Variants of a minibinder against a bacterial putative pre-16S rRNA nuclease

Target nuclease: MRIMGFDLGEATIGVAVSDALQLTAQGKTVIKRQSLEKDIEQVTKLIEDYQVSKLIVGLPKNMNGSLGQMADQIMDFIKSLEQEVDIPIETVDERLTSRMAEQTLLEADVSRKKRKQVIDKLAAVNILQTYLDRQVNKNNN

Starting binder, 65 residues: SNLTPAERADKREEIRVIEALAEVARKYVAELRAEGTMPEDARSEARFYRLLNMFKRQIQAALAQ

Predicted starting complex, target first:
């Protein structure tokens, strides 16, 4: 059974899946968003294809720790997805990585399209790997 | 599994992108350390750099198959 991580953006969903031992996050794909219904359908298919047992969703907070409009959209997506799947869904605070990704995008000298694809996958990897690392620390303590 | 030539070319381009991003991240971490910036910010930037390298190694492993 694998764990899946999502970076839910306005235009895309970055997807990462763990290995079978749930130790390492692997960047898999980027979904181009269309509609809530189509997005849920695509996510549900990925959950089935990878035999996913748990979902981790990034939940960005403002610098003061409050939730913004994007967080509301993410919670609405989670609510809708919960109606279609029986696996647990958990959120992770991703504040610490947003500053780095923004700076890196501004300074990198690579094609815009490919840069976006890599960054979207990496955002999902970061979300999932953060969760996996926390689980290891809990088990070791 | 076996990669097509197009898939291999795409993965090599991903590596080039990651290497460019890693160089930018390395420079930024060095600037933060030189400025005496808060340890939390420095740790976050170092983590991003390590994740880039981890992702690169995963792609390299896929290409070696």

The site is a mostly helical surface spanning target R95 to D133, with a neighbouring strand at target A25 to G27. It mixes nonpolar side chains, such as target M100, V118 and L122, with charged ones. In the starting binder, D10 and E14 on helix 1 form salt bridges with target K114 and K121, respectively, and R47 on helix 2 pairs with target D133. Every structure and every effect on binding described here is computed rather than measured.

Each trial modifies the parent sequence, meaning the best design so far, and is compared with it. Replacements are always in the binder, and target residues are labelled as such.

Trial 1. F48→N replaces a helix 2 ring that rests against target M100 and L122. Computed binding goes up, and N48 enters the parent sequence. The asparagine keeps only the contact with target M100, which binder L21 and L52 now also reach, while binder V24 and F55 lose target E107 and L122, respectively. Removing the ring may let neighbouring side chains settle around the methionine.

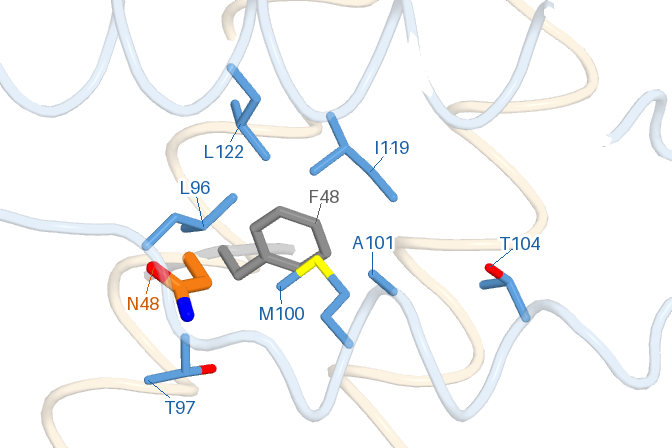
F48→N among target residues including M100 and L122, with the old side chain in gray, the new in orange and the target in blue. The close-ups each come from a single predicted structure, whose polar contacts are dashed; a bond that most other predictions lack is treated as absent in the text.

Trial 2. D10→Q + E13→W + L52→Y alters both helices: D10 pairs with target K114, E13 lies against that lysine, and L52 touches target M100 and L122. The variant is a far poorer predicted binder and is set aside. It cannot be placed reliably on the target. Lost charge attraction and crowding by the rings are both plausible, but the replacements cannot be judged separately.

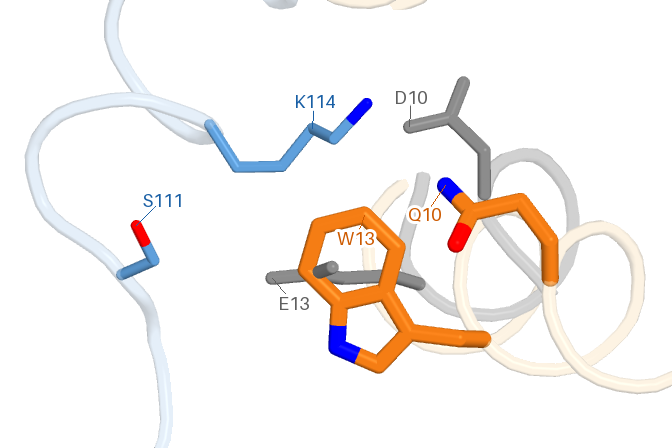
D10→Q and E13→W near target S111 and K114, with the variant superimposed on the parent's pose.

Trial 3. E14→Q neutralizes the helix 1 residue that pairs with target K121 and touches target V118. Computed binding drops steeply, so E14 stays. No dependable bound structure emerges. Because glutamine nearly matches glutamate in shape, the negative charge is probably what matters.

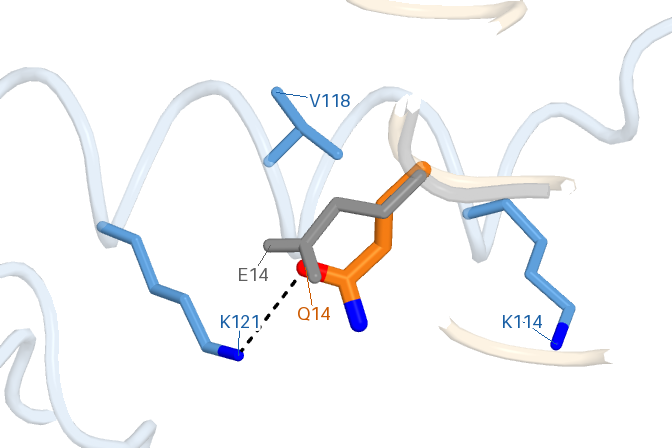
E14→Q beside target K114, V118 and K121.

Trial 4. I59→T changes a helix 2 residue with no persistent target contact. Predicted binding is essentially unchanged, and I59 is retained. Threonine likewise makes no lasting contact, which probably explains the tolerance. Elsewhere, binder I18 and F55 gain target V118, while binder L21 and V24 lose target T104.

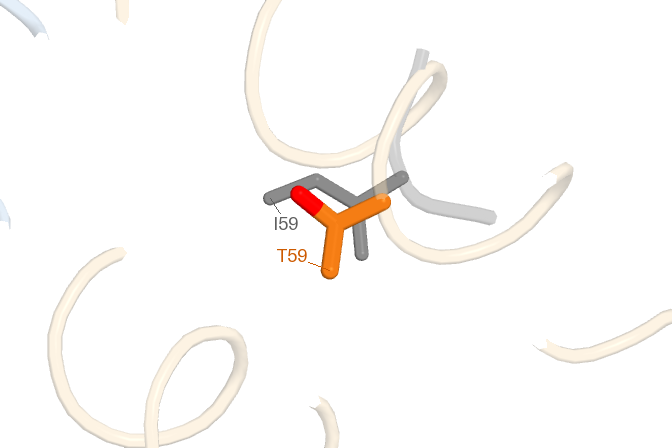
I59→T, with no target residue near enough to be drawn.

Trial 5. Y28→F + E45→N + F55→A changes Y28 on helix 1, which lies against target R99, and two helix 2 residues. E45 grazes target T97 and M100, and F55 meets target G27 and K121. The combination is predicted to weaken binding greatly and is dropped. Its placement on the target is uncertain. Alanine may leave a gap at position 55, though the other replacements could contribute.

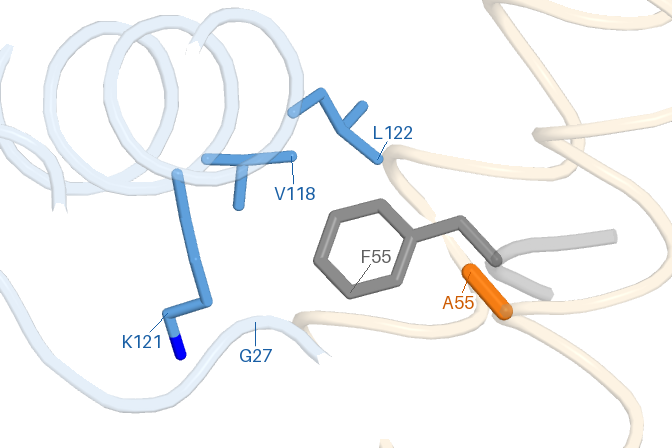
F55→A with target G27, V118, K121 and L122.

Trial 6. E14→M + N48→Y + L51→Y affects the E14 salt bridge to target K121, the N48 contact with target M100, and the helix 2 contacts of L51 with target N126 and Q129. Computed binding falls sharply, and the parent sequence stands. No reliable complex is obtained. Losing the charge at position 14 could suffice, given trial 3, and the tyrosines may add crowding.

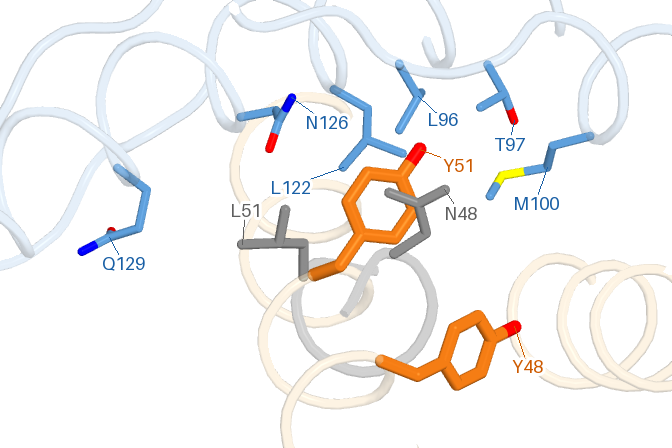
N48→Y and L51→Y, overlaid on the parent's pose, near target M100, L122, N126 and Q129.

Trial 7. F55→N puts a small amide in place of the ring touching target G27 and K121. This makes a much poorer predicted binder, which is not kept. The new contacts cannot be assigned, but asparagine is probably too short and polar to replace the ring's packing.

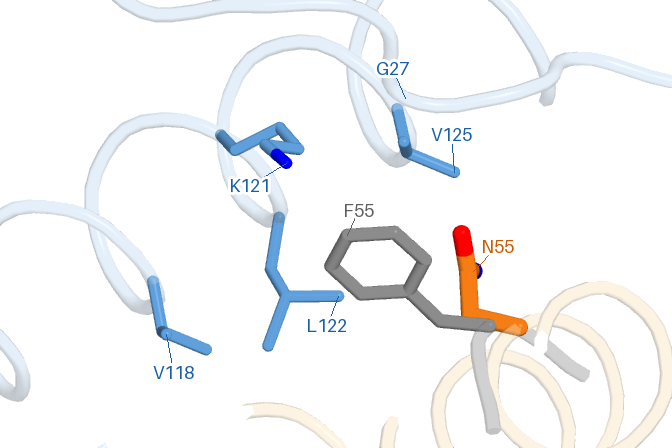
F55→N facing target G27, V118, K121, L122 and V125.

Trial 8. Y28→W enlarges the helix 1 ring lying against target R99. The replacement is predicted to weaken binding severely, and Y28 remains. The variant has no well-defined bound position; the larger, rigid indole may not fit here.

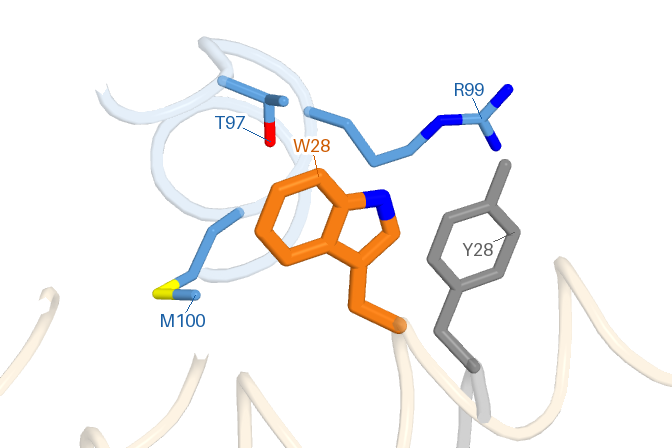
Y28→W near target T97, R99 and M100, with the variant placed on the parent's pose.

Trial 9. N48→L exchanges the amide touching target M100 for a nonpolar group of similar size. Computed binding goes far down, leaving N48 in place. There is no trustworthy structure to explain the loss. Size alone seems an unlikely cause, and greater hydrophobicity does not by itself suit this position.

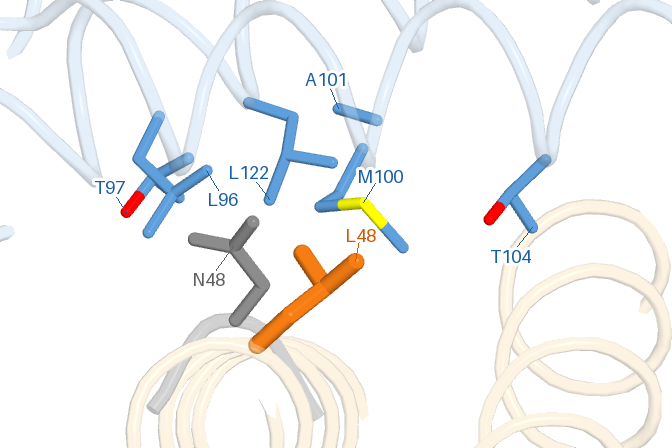
N48→L among target L96, T97, M100, A101, T104 and L122.

Trial 10. F55→W enlarges the ring that meets target G27 and K121. Computed binding stays about level, and the parent sequence is unchanged. Tryptophan keeps both contacts and adds target V118 and L122, while binder E31 and E40 form salt bridges with target R99 and R95, respectively. Losses may offset these gains: binder E14 leaves target V118, and binder L21 and V24 leave target T104.

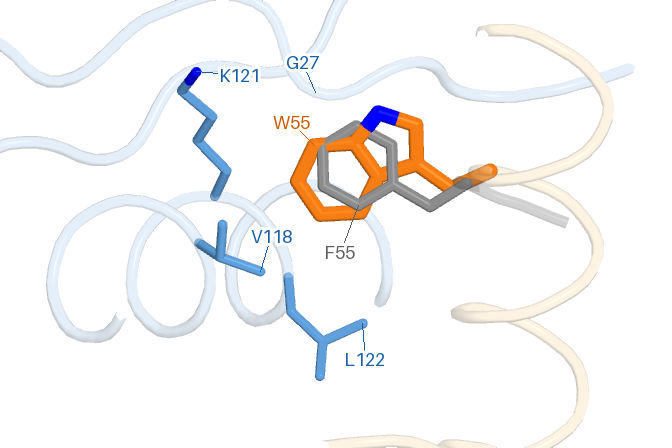
F55→W beside target G27, V118, K121 and L122.

Trial 11. E14→Y substitutes an aromatic side chain for the acid that contacts target V118 and K121. Predicted binding is much weaker, so the glutamate is kept. No convincing complex results. Together with the glutamine and methionine variants, this suggests that neither a neutral polar group nor bulk can replace the salt bridge.

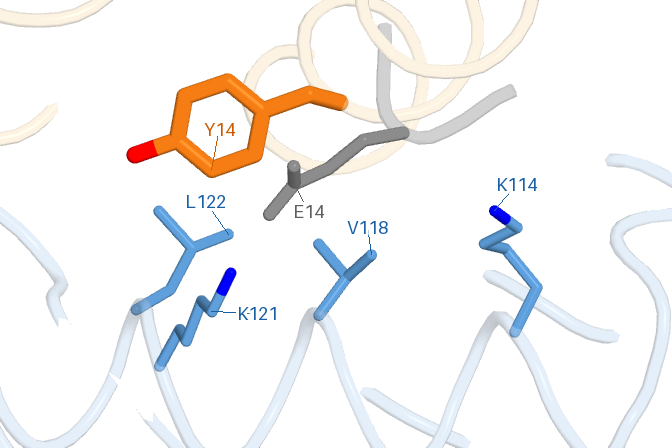
E14→Y with target K114, V118, K121 and L122.

Trial 12. F55→M trades the ring against target G27 and K121 for a flexible, nonpolar chain. Computed binding rises greatly, and M55 joins the parent sequence. Methionine gives up target G27, keeps target K121 and reaches target L122 and V125. Binder I18 and L51 also gain target V118 and L122, respectively. The chain probably follows this nonpolar helical surface better than either ring, while supplying packing that alanine and asparagine cannot.

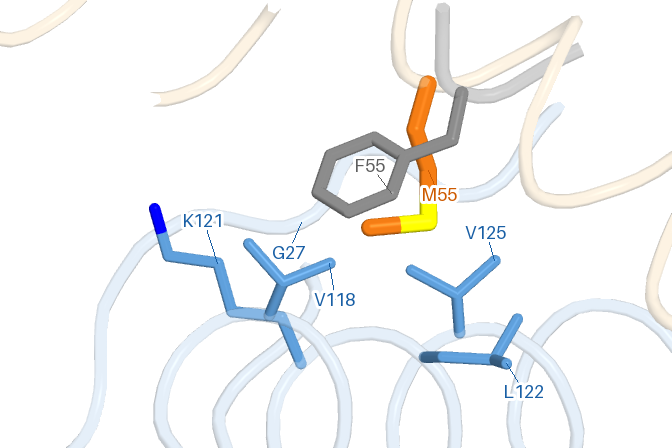
F55→M near target G27, V118, K121, L122 and V125.

Trial 13. Y28→K + D41→F + E45→L changes one end of the interface. In the parent sequence, Y28 now touches target Q103, D41 on helix 2 pairs with target R99, and E45 brushes target R99, M100 and Q103. The set is predicted to strengthen binding, and all three replacements are carried forward. F41 lies against target M100 and A101, L45 meets target A101 and T104, and K28 only skims target T104. Binder A20 and L21 gain target V110, and binder L21 exchanges target M100 for L105. Nonpolar side chains appear to suit this patch better than acids, although no single replacement can be credited.

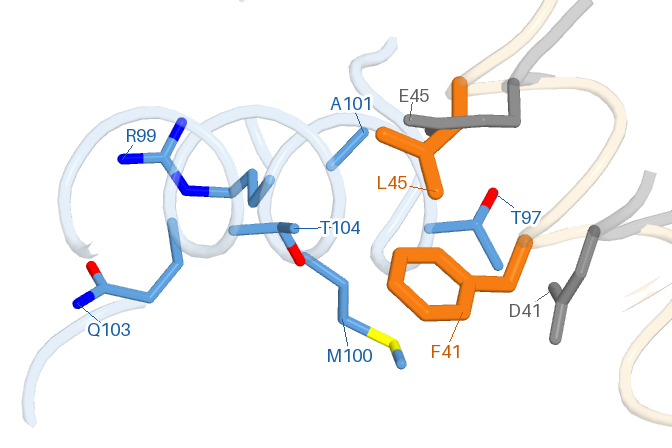
D41→F and E45→L beside target residues including R99, M100, A101 and T104.

Trial 14. E40→L + F41→L + N48→M lies wholly on helix 2. E40 pairs with target R95, F41 touches target M100 and A101, and N48 now meets target L105 and L122. Predicted binding hardly moves, and the set is not adopted. L40 grazes target T97, L41 preserves the ring's contacts, and M48 reaches target S98, A101, E102 and L122. Added packing may balance the lost salt bridge. Methionine's flexibility, or the altered surroundings, could explain the contrast with leucine in trial 9.

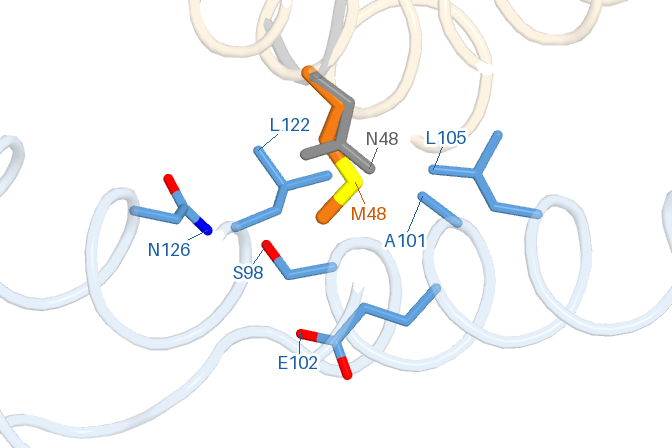
N48→M among target S98, A101, E102, L105, L122 and N126.

Trial 15. F41→D + R47→A + M54→I also alters helix 2. F41 rests on target M100 and A101, R47 hydrogen-bonds to target N126 and T130 and pairs with target D133, and M54 lightly touches target A25, V125 and Q129. Computed binding goes down, and the parent sequence is retained. D41 hydrogen-bonds to target S98, but A47 and I54 make no lasting contact, and binder D10 loses its bridge to target K114. Losing the arginine's polar network and the ring's packing may both contribute.

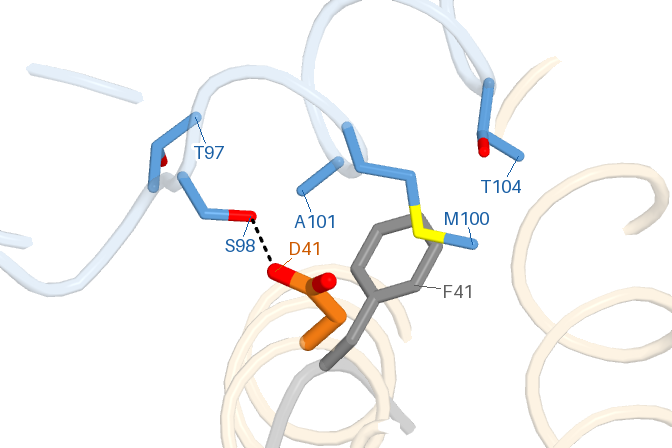
F41→D with target T97, S98, M100, A101 and T104.

Trial 16. A25→F + L45→W + R47→H introduces three rings. A25 on helix 1 grazes target L105, L45 meets target A101 and T104, and R47 engages target N126, T130 and D133. The result is a poorer predicted binder and is not kept. F25 reaches target L105, I119 and L122, and W45 adds target S98 and L105, but H47 only brushes target N126 and T130. The extra packing may fail to compensate for the arginine's bonds, although no trial changes R47 alone.

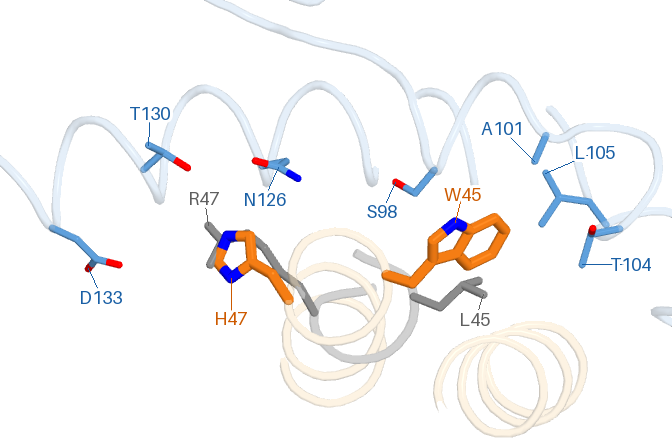
L45→W and R47→H near target residues including A101, T104, N126, T130 and D133.

The best design comes from trial 13 and carries Y28→K + D41→F + E45→L + F48→N + F55→M. It is a far better predicted binder than the starting sequence, and its interface is modelled with confidence.

Final binder: SNLTPAERADKREEIRVIEALAEVARKKVAELRAEGTMPEFARSLARNYRLLNMMKRQIQAALAQ

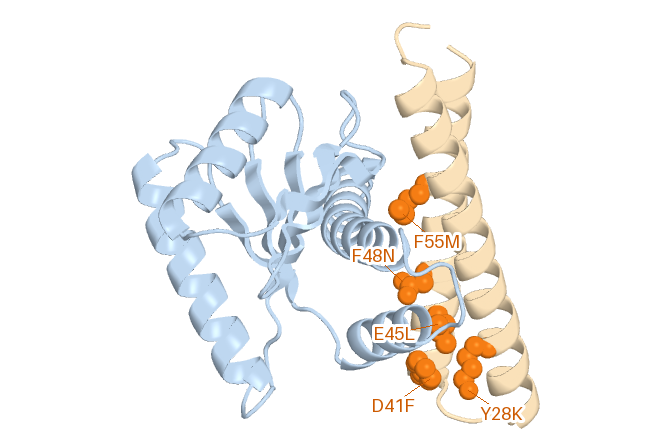
The whole final complex, with the target in pale blue, the binder in pale orange and side chains that differ from the start as orange spheres.

The predictions favor a nonpolar binding face bordered by matched charges. On helix 1, binder V17, I18, A20, L21 and V24 cover target L105, A108, V110 and V118. On helix 2, binder L51, L52 and M55 gather around target L122. The best-supported choices are an acid at binder position 14, opposite target K121, and flexible, nonpolar methionine at 55. Combined replacements also suggest nonpolar residues at binder 41 and 45, over target M100, A101 and T104, and arginine at binder 47 to reach target N126, T130 and D133. Binder position 48 favors asparagine over phenylalanine or leucine, with methionine tolerated in one combination. The predictions argue against neutralizing binder E14, shortening position 55 or placing tryptophan at 28, and added contacts from larger rings do not reliably raise computed binding.